Scientist: The target is a DNA polymerase from the Terrabacteria group, possibly just one domain of it, and the binder is a 114-residue nanobody.

Target sequence: MADKVVIWVHGDCLAPNNPALTAYEGSPALFVWDDALLESWQISLKRIVFMYECLLELPVIIRRGDVAAEVLAFAKEHGAVKVATVTSPSPRFKVIAAEIEKAIEVELWEVEPLVDYDGELDTKRFSRYWAVAKEFAFGRG

Starting nanobody: QVQLVETGGGLVQPGGSLRLSCTASGFTERIKEYTWYRQAPGKQRELVAVIILIFDSTNYTDSVRGRFTISRDNTKNMVYLQMNSLKPEDTAVYYCNVNNGDSWGQGTQVTVSS

Predicted complex (target, then binder):
């Protein structure tokens, strides 16, 4: 039997042509909303809406929590021996990837240079999520 | 690859109530949101209500706010639309949709008529 792979999708590559998704089409894929990042307002409301809209078009499962912990739990649930993901120059990605790699092999993919995401915000779609995103970002209060 | 079945439509008098159900089957673990849309004859399909699962949040188009409630059964892949104080302008085929996708069921007819 072929060894099982899970795909970690993150905010640095939310395109449909993500090379890890393409390479392992049909394999379980996970995106994690980082609670610490969201609760501390380190990510803007506009960016949250844009990312959510991208995720709606991807074949991924969404969870919330600590990113490394959720990726490792997801891999264990699926009996995976390897996590495939797209590499990123961001220091945050490198820290998370290193933490995951302590427990499981991480296979890094590179994206082709630059396709601009000209993410024009759909006014109807933005108003659809505005109250939800505001409540999430500011909490209940 | 998700299949959607809408039920609960019917004929009701103005001021009445109906509860619509949507059952999702297939590869449901990727479902991120449920939406209810409606389409009256000769009109464009319009958004009615949305529930976003990861944020546990709901929203509605203005014409139904306060009258309609979207909810889900956490133990099942089911979503509901409770429709109260129904008006003739609510007459339409109602569709549920997941992830604002291109796949649609047959819908369920709601007719509000005296």
């Amino acid at each position: 039997m072929a060894d099982k792979v899970v795909i970690w999708v993150h905010g640095d590559c939310l395109a449909p042509n993500n090379p890890a998704l393409t390479a392992y089409e049909g394999s379980p894929a996970l995106f994690v909303w980082d609670d610490a990042l969201l609760e501390s307002w380190q990510i803007s409301l506009k960016r949250i809406v844009f990312m959510y809209e991208c995720l709606l078009e991807l074949p991924v499962i969404i969870r919330r929590g600590d990113v490394a912990a959720e990726v490792l739990a997801f891999a264990k649930e699926h009996g995976a021996v390897k996590v495939a993901t797209v590499t990123s120059p961001s220091p945050r990605f490198k820290v998370i990837a290193a933490e995951i790699e302590k427990a499981i092999e991480v296979e890094l993919w590179e994206v082709e240079p630059l396709v601009d995401y000209d993410g024009e915000l759909d006014t109807k779609r933005f108003s659809r999520y505005w109250a939800v995103a505001k409540e999430f970002a500011f909490g209940r209060g | 690859q998700v299949q959607l079945v809408e039920t609960g439509g019917g004929l009701v008098q103005p001021g009445g109530s109906l509860r619509l159900s949507c059952t999702a089957s297939g590869f449901t673990e990727r479902i991120k949101e449920y939406t209810w849309y409606r389409q009256a004859p000769g009109k464009q399909r319009e958004l009615v209500a949305v529930i976003i699962l990861i944020f546990d949040s709901t929203n509605y188009t203005d014409s139904v706010r306060g009258r309609f409630t979207i909810s889900r059964d956490n133990t099942k892949n089911m979503v509901y639309l409770q429709m109260n104080s129904l008006k003739p302008e609510d007459t339409a085929v109602y569709y549920c949709n997941v992830n604002n996708g291109d796949s649609w069921g047959q819908g369920t007819q709601v007719t509000v008529s005296s």

Where is the site?

Colleague: It spans target helix residues Y52, L55 and L56, the loop from L58 to V60, and strands carrying W33 and I61 to R64. Numbering is sequential along each chain, with no antibody scheme. All structures and binding effects here are computed predictions, not laboratory measurements. Each step alters the template, the best design so far.

Scientist: What comes of T35→N in CDR1 with F55→Y and S57→K in CDR2?

Colleague: The calculation strongly disfavors them. Binder F55 lies against target W33, V132 and F136, while binder T35 and S57 only graze the surface. The variant has no reliable placement. A tyrosine hydroxyl may suit that nonpolar patch poorly, but any of the swaps could be responsible.

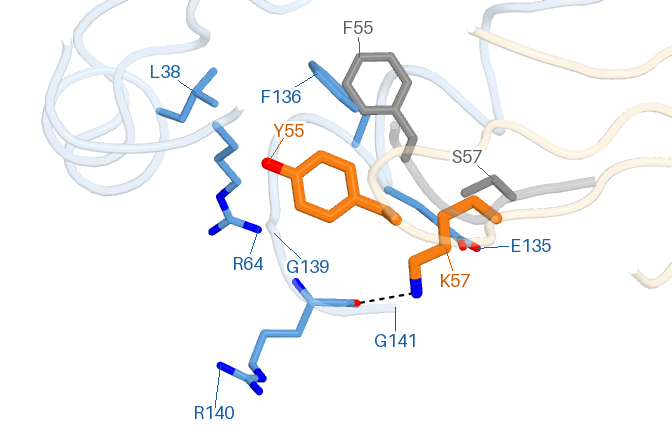
F55→Y and S57→K near target R64, E135 and F136, with old side chains gray, new ones orange and target residues blue. The close-ups each come from a single predicted structure, whose polar contacts are dashed; some don't hold up in repeat predictions, and the text doesn't count them.

Scientist: And S57→L alone?

Colleague: It is predicted to diminish binding sharply. The serine just brushes target V132 and E135, and with leucine no dependable complex emerges. Such faint contacts don't explain so large a loss.

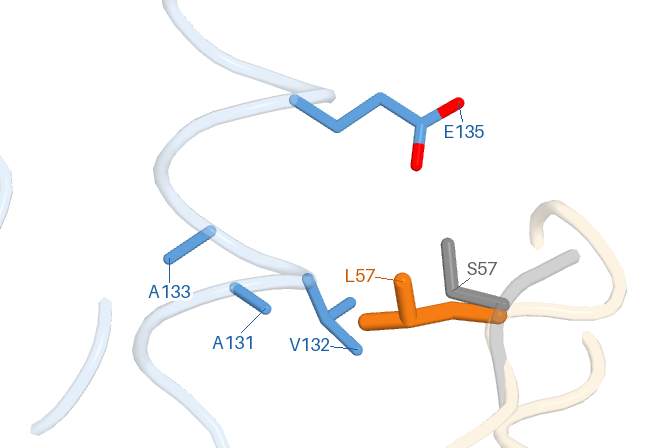
S57→L, overlaid on the template's pose, beside target V132 and E135.

Scientist: What about I54→M in CDR2?

Colleague: That is heavily disfavored by the calculation. The isoleucine nestles against target W33, I62, R63 and R64, whereas the methionine variant cannot be placed with confidence. Both are hydrophobic, so this strand surface may prefer a compact, branched side chain to a longer, flexible one.

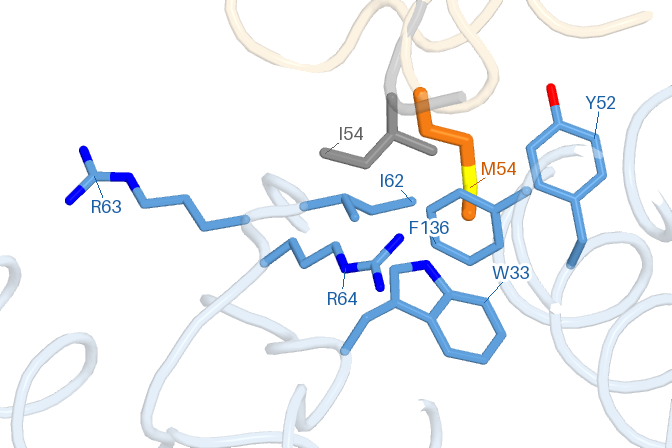
I54→M among target W33, I62, R63 and R64.

Scientist: How does N100→R in CDR3 fare?

Colleague: It is predicted to boost binding, and this design becomes the template. The asparagine rests against target R125; the arginine instead forms a salt bridge with target E53 and lies against L56. Its charged tip and long nonpolar stem plausibly suit an acid beside a leucine. The gain comes despite losses: binder K32 gives up a hydrogen bond to the target's L55 backbone, and binder E33 loses its packing against target Y52 and its salt bridge with R128.

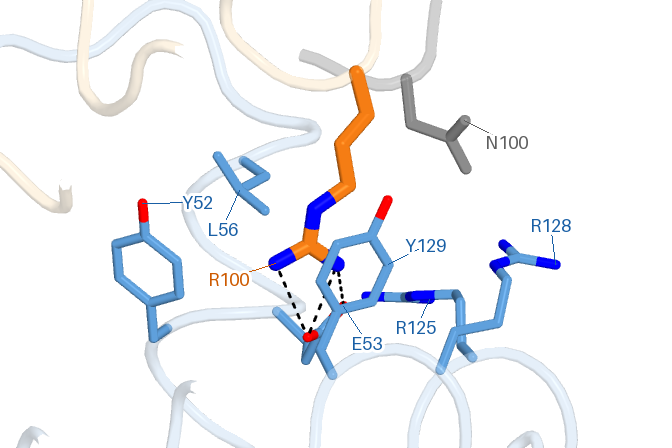
N100→R with target E53, L56 and R125.

Scientist: Suppose R30→S and K32→L in CDR1 come with R100→D.

Colleague: Predicted binding is greatly diminished, with no trustworthy pose. In the template, binder R30 touches target P59 and hydrogen-bonds to its backbone. Binder K32 lies along target L55, L56, V60 and I62 and hydrogen-bonds to the L58 and V60 backbone. A leucine side chain cannot make those bonds, and aspartate at 100 would bring a like charge toward target E53. Both could hurt, though neither is isolated here.

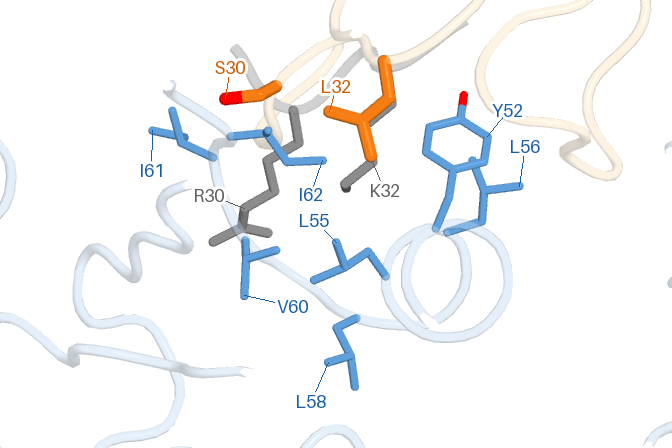
K32→L and R30→S, overlaid on the template's pose, near target L55, L58, V60 and I61.

Scientist: What does F55→L do by itself?

Colleague: The calculation disfavors it by a wide margin. The template's phenylalanine leans on target W33, while leucine keeps no consistent contact. A broad aromatic ring probably reaches the tryptophan in a way the smaller side chain cannot in this pose.

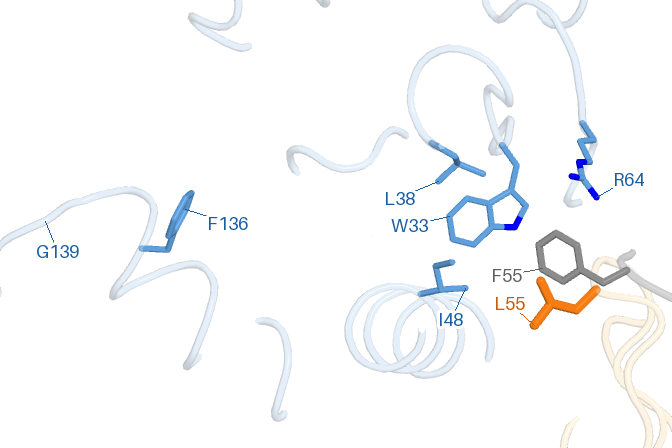
F55→L near target W33, I48 and R64.

Scientist: And I52→L, also in CDR2?

Colleague: This swap is predicted to diminish binding greatly. Both isomers sit against target Y52, so the contacts leave the result unexplained. The shifted branch point might alter the fit or the loop's shape.

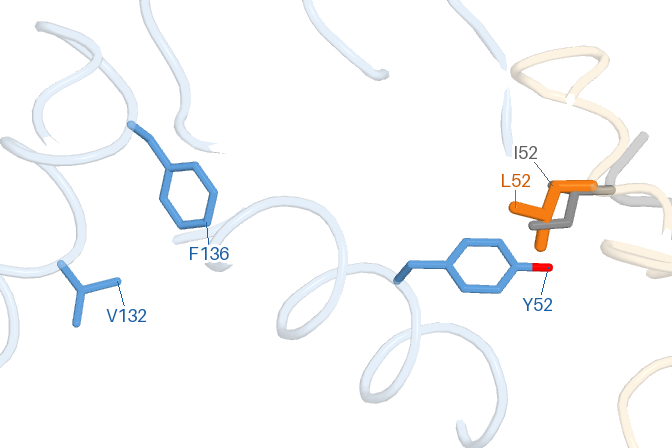
Binder I52→L beside target Y52, V132 and F136.

Scientist: The next step combines E29→D in CDR1 with K32→G and F55→I. What happens?

Colleague: The set is strongly disfavored by the calculation, which finds no convincing arrangement. Binder E29 touches target I61, and aspartate has less reach. Glycine removes the whole lysine side chain that grips the target loop, and isoleucine removes the ring that meets target W33. Their shares of the loss can't be separated.

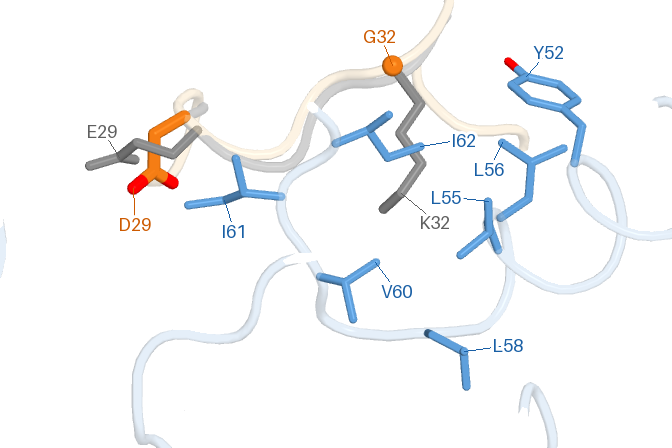
K32→G and E29→D, overlaid on the template's pose, near target L56, V60 and I61.

Scientist: How about I54→V and F55→L, plus N99→V in CDR3?

Colleague: They are predicted to diminish binding, plainly though less severely, and the nanobody adopts a different pose. Binder V54 has no lasting contact. Binder L55 takes over much of the patch that I54 held, meeting target W33, I62 and R64, with a backbone hydrogen bond to R64. Position 99 moves from target L56 to V49, Y52 and E53. The new contacts apparently fail to repay what is lost.

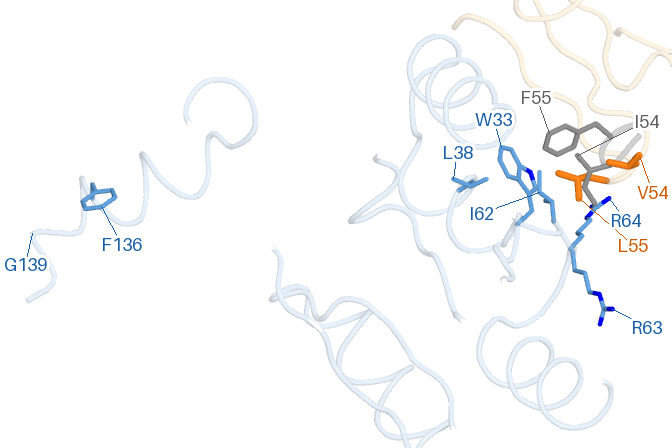
F55→L and I54→V with target W33, I62, R63 and R64.

Scientist: What of T28→I and R30→L in CDR1, together with S57→R?

Colleague: The calculation favors them, and all three join R100 in the template. The pose shifts. Position 30 trades its hydrogen bond to the target's P59 backbone for wider packing across P59, V60 and I61. Position 28 has no regular partner before or after, and position 57 goes from no stable contact to skimming target G139. Leucine on a nonpolar stretch is an appealing explanation, but no single swap can claim the credit.

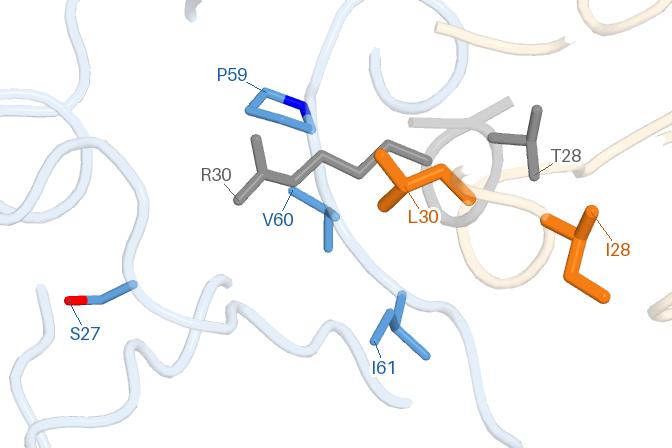
R30→L and T28→I near target P59, V60 and I61.

Scientist: On that template, what does I52→Y give?

Colleague: Sharply diminished binding is the prediction. The new tyrosine still meets target Y52, and binder F55 gains a contact there too, but binder I54 loses target R63. Extra bulk may disturb CDR2. Since the same-sized leucine also fares badly, isoleucine's particular shape seems to matter more than size alone.

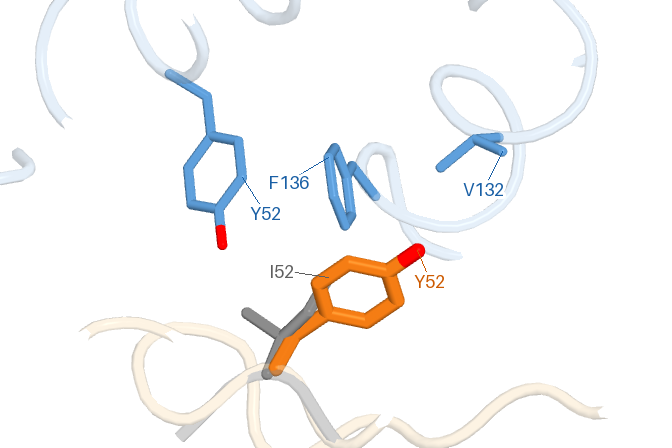
Binder I52→Y near target Y52, V132 and F136, with the old binder overlaid on the new pose.

Scientist: And E29→D and E33→L in CDR1, with N59→L in CDR2?

Colleague: These are heavily disfavored by the calculation. Position 29 lets go of target I61. Binder E33 hydrogen-bonds to target Y52 and touches L56, whereas leucine merely rests against Y52. Position 59 leaves the fringe of target F138 and G139 for L45. The nanobody shifts, bringing its K32 and I54 against target Y52 too. The added nonpolar contact may not make up for the lost hydrogen bond and reach, though the causes are entangled.

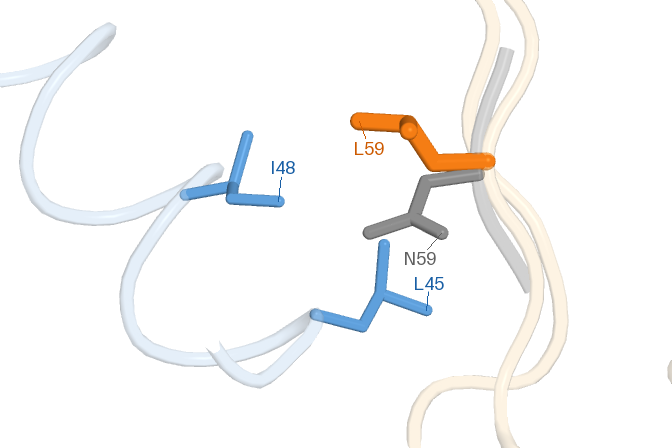
N59→L near target L45 and I48, with the old binder overlaid on the new pose.

Scientist: What happens with just K32→F?

Colleague: It is predicted to diminish binding greatly, and no credible pose remains. Lysine's carbon chain covers target L55, L56, V60 and I62, while its amino tip can donate the hydrogen bonds to the L58 and V60 backbone. Phenylalanine is wider and has no such donor. The site likely wants both parts of lysine, which also fits the combinations containing leucine or glycine here.

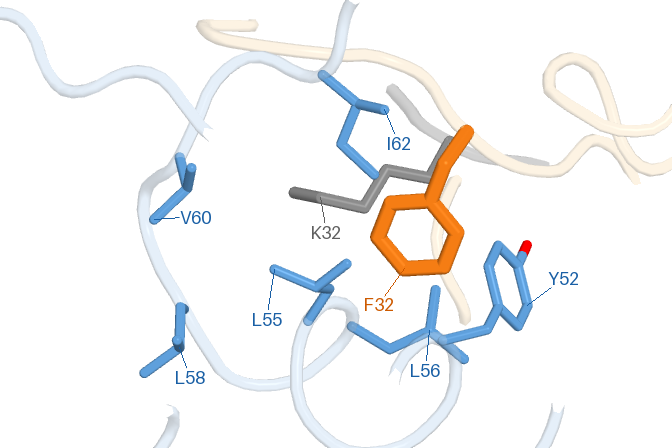
K32→F, overlaid on the template's pose, among target L55, L56, L58, V60 and I62.

Scientist: Take F55→L, R57→L and R100→Q together. How do they do?

Colleague: The calculation disfavors them strongly and cannot settle on a complex. Binder F55 now meets target I48 as well as W33, so that ring is lost from both. Neutral glutamine cannot keep the salt bridge to target E53. Binder R57 hardly reaches the target, but leucine there, as at 55, has already fared badly alone, so this says little about glutamine itself.

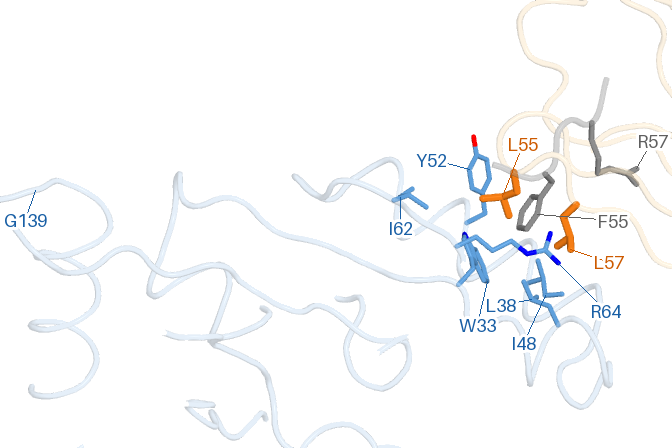
F55→L and R57→L near target W33, I48 and G139.

Scientist: What about E33→R, R57→M and R100→K?

Colleague: Expected binding is much diminished, and the placement is uncertain. Arginine reverses the charge of the residue that hydrogen-bonds to target Y52. Lysine at 100 stays positive but may not span target E53 and L56 as arginine does, and methionine removes a charge near target G139. Which matters most is unresolved.

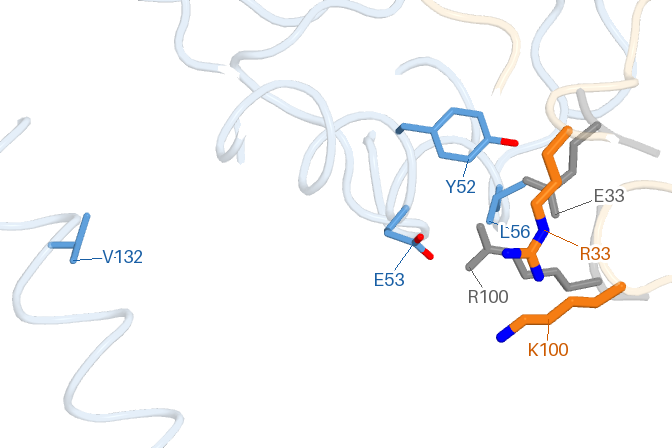
E33→R and R100→K with target Y52, E53 and L56.

Scientist: And N59→Q?

Colleague: Predicted binding is essentially unchanged, so the template keeps its asparagine. That residue only brushes target F138 and G139; glutamine holds no persistent contact, and the pose shifts. This edge position seems to contribute little with either amide.

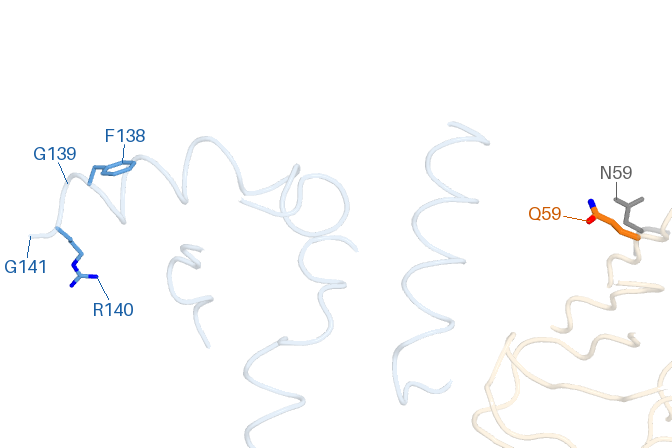
N59→Q near target F138, G139 and R140.

Scientist: Which design comes out best overall?

Colleague: The one carrying T28→I, R30→L, S57→R and N100→R. The calculation strongly favors it over the start and is confident about its interface.

Its sequence: QVQLVETGGGLVQPGGSLRLSCTASGFIELIKEYTWYRQAPGKQRELVAVIILIFDRTNYTDSVRGRFTISRDNTKNMVYLQMNSLKPEDTAVYYCNVNRGDSWGQGTQVTVSS

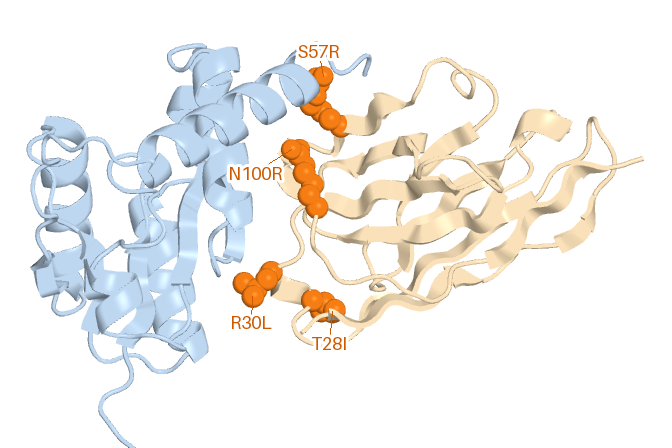
The whole final complex, with the target pale blue, the binder pale orange and the side chains that differ from the start as orange spheres.

Scientist: So what does this target want from a binder?

Colleague: The predictions favor closely fitted nonpolar contacts with a few well-placed polar ones. In CDR1, that means K32 lying across the target's hydrophobic residues and bonding to its loop backbone. Less certainly, because they change only in groups, it means E33 bonding to target Y52, E29 reaching I61 and L30 covering P59 to I61. In CDR2, they favor isoleucine at 52 against target Y52, isoleucine at 54 on the strands, and phenylalanine at 55 against target W33 and I48. In CDR3, N99 rests on target L56, and arginine is favored at 100, pairing with target E53.

They argue against replacing K32 with a purely nonpolar residue, putting leucine at 57 and, more tentatively, placing an acid at 100. They also warn against treating hydrophobic residues as interchangeable: at binder positions 52, 54 and 55, even conservative swaps are predicted to diminish binding sharply.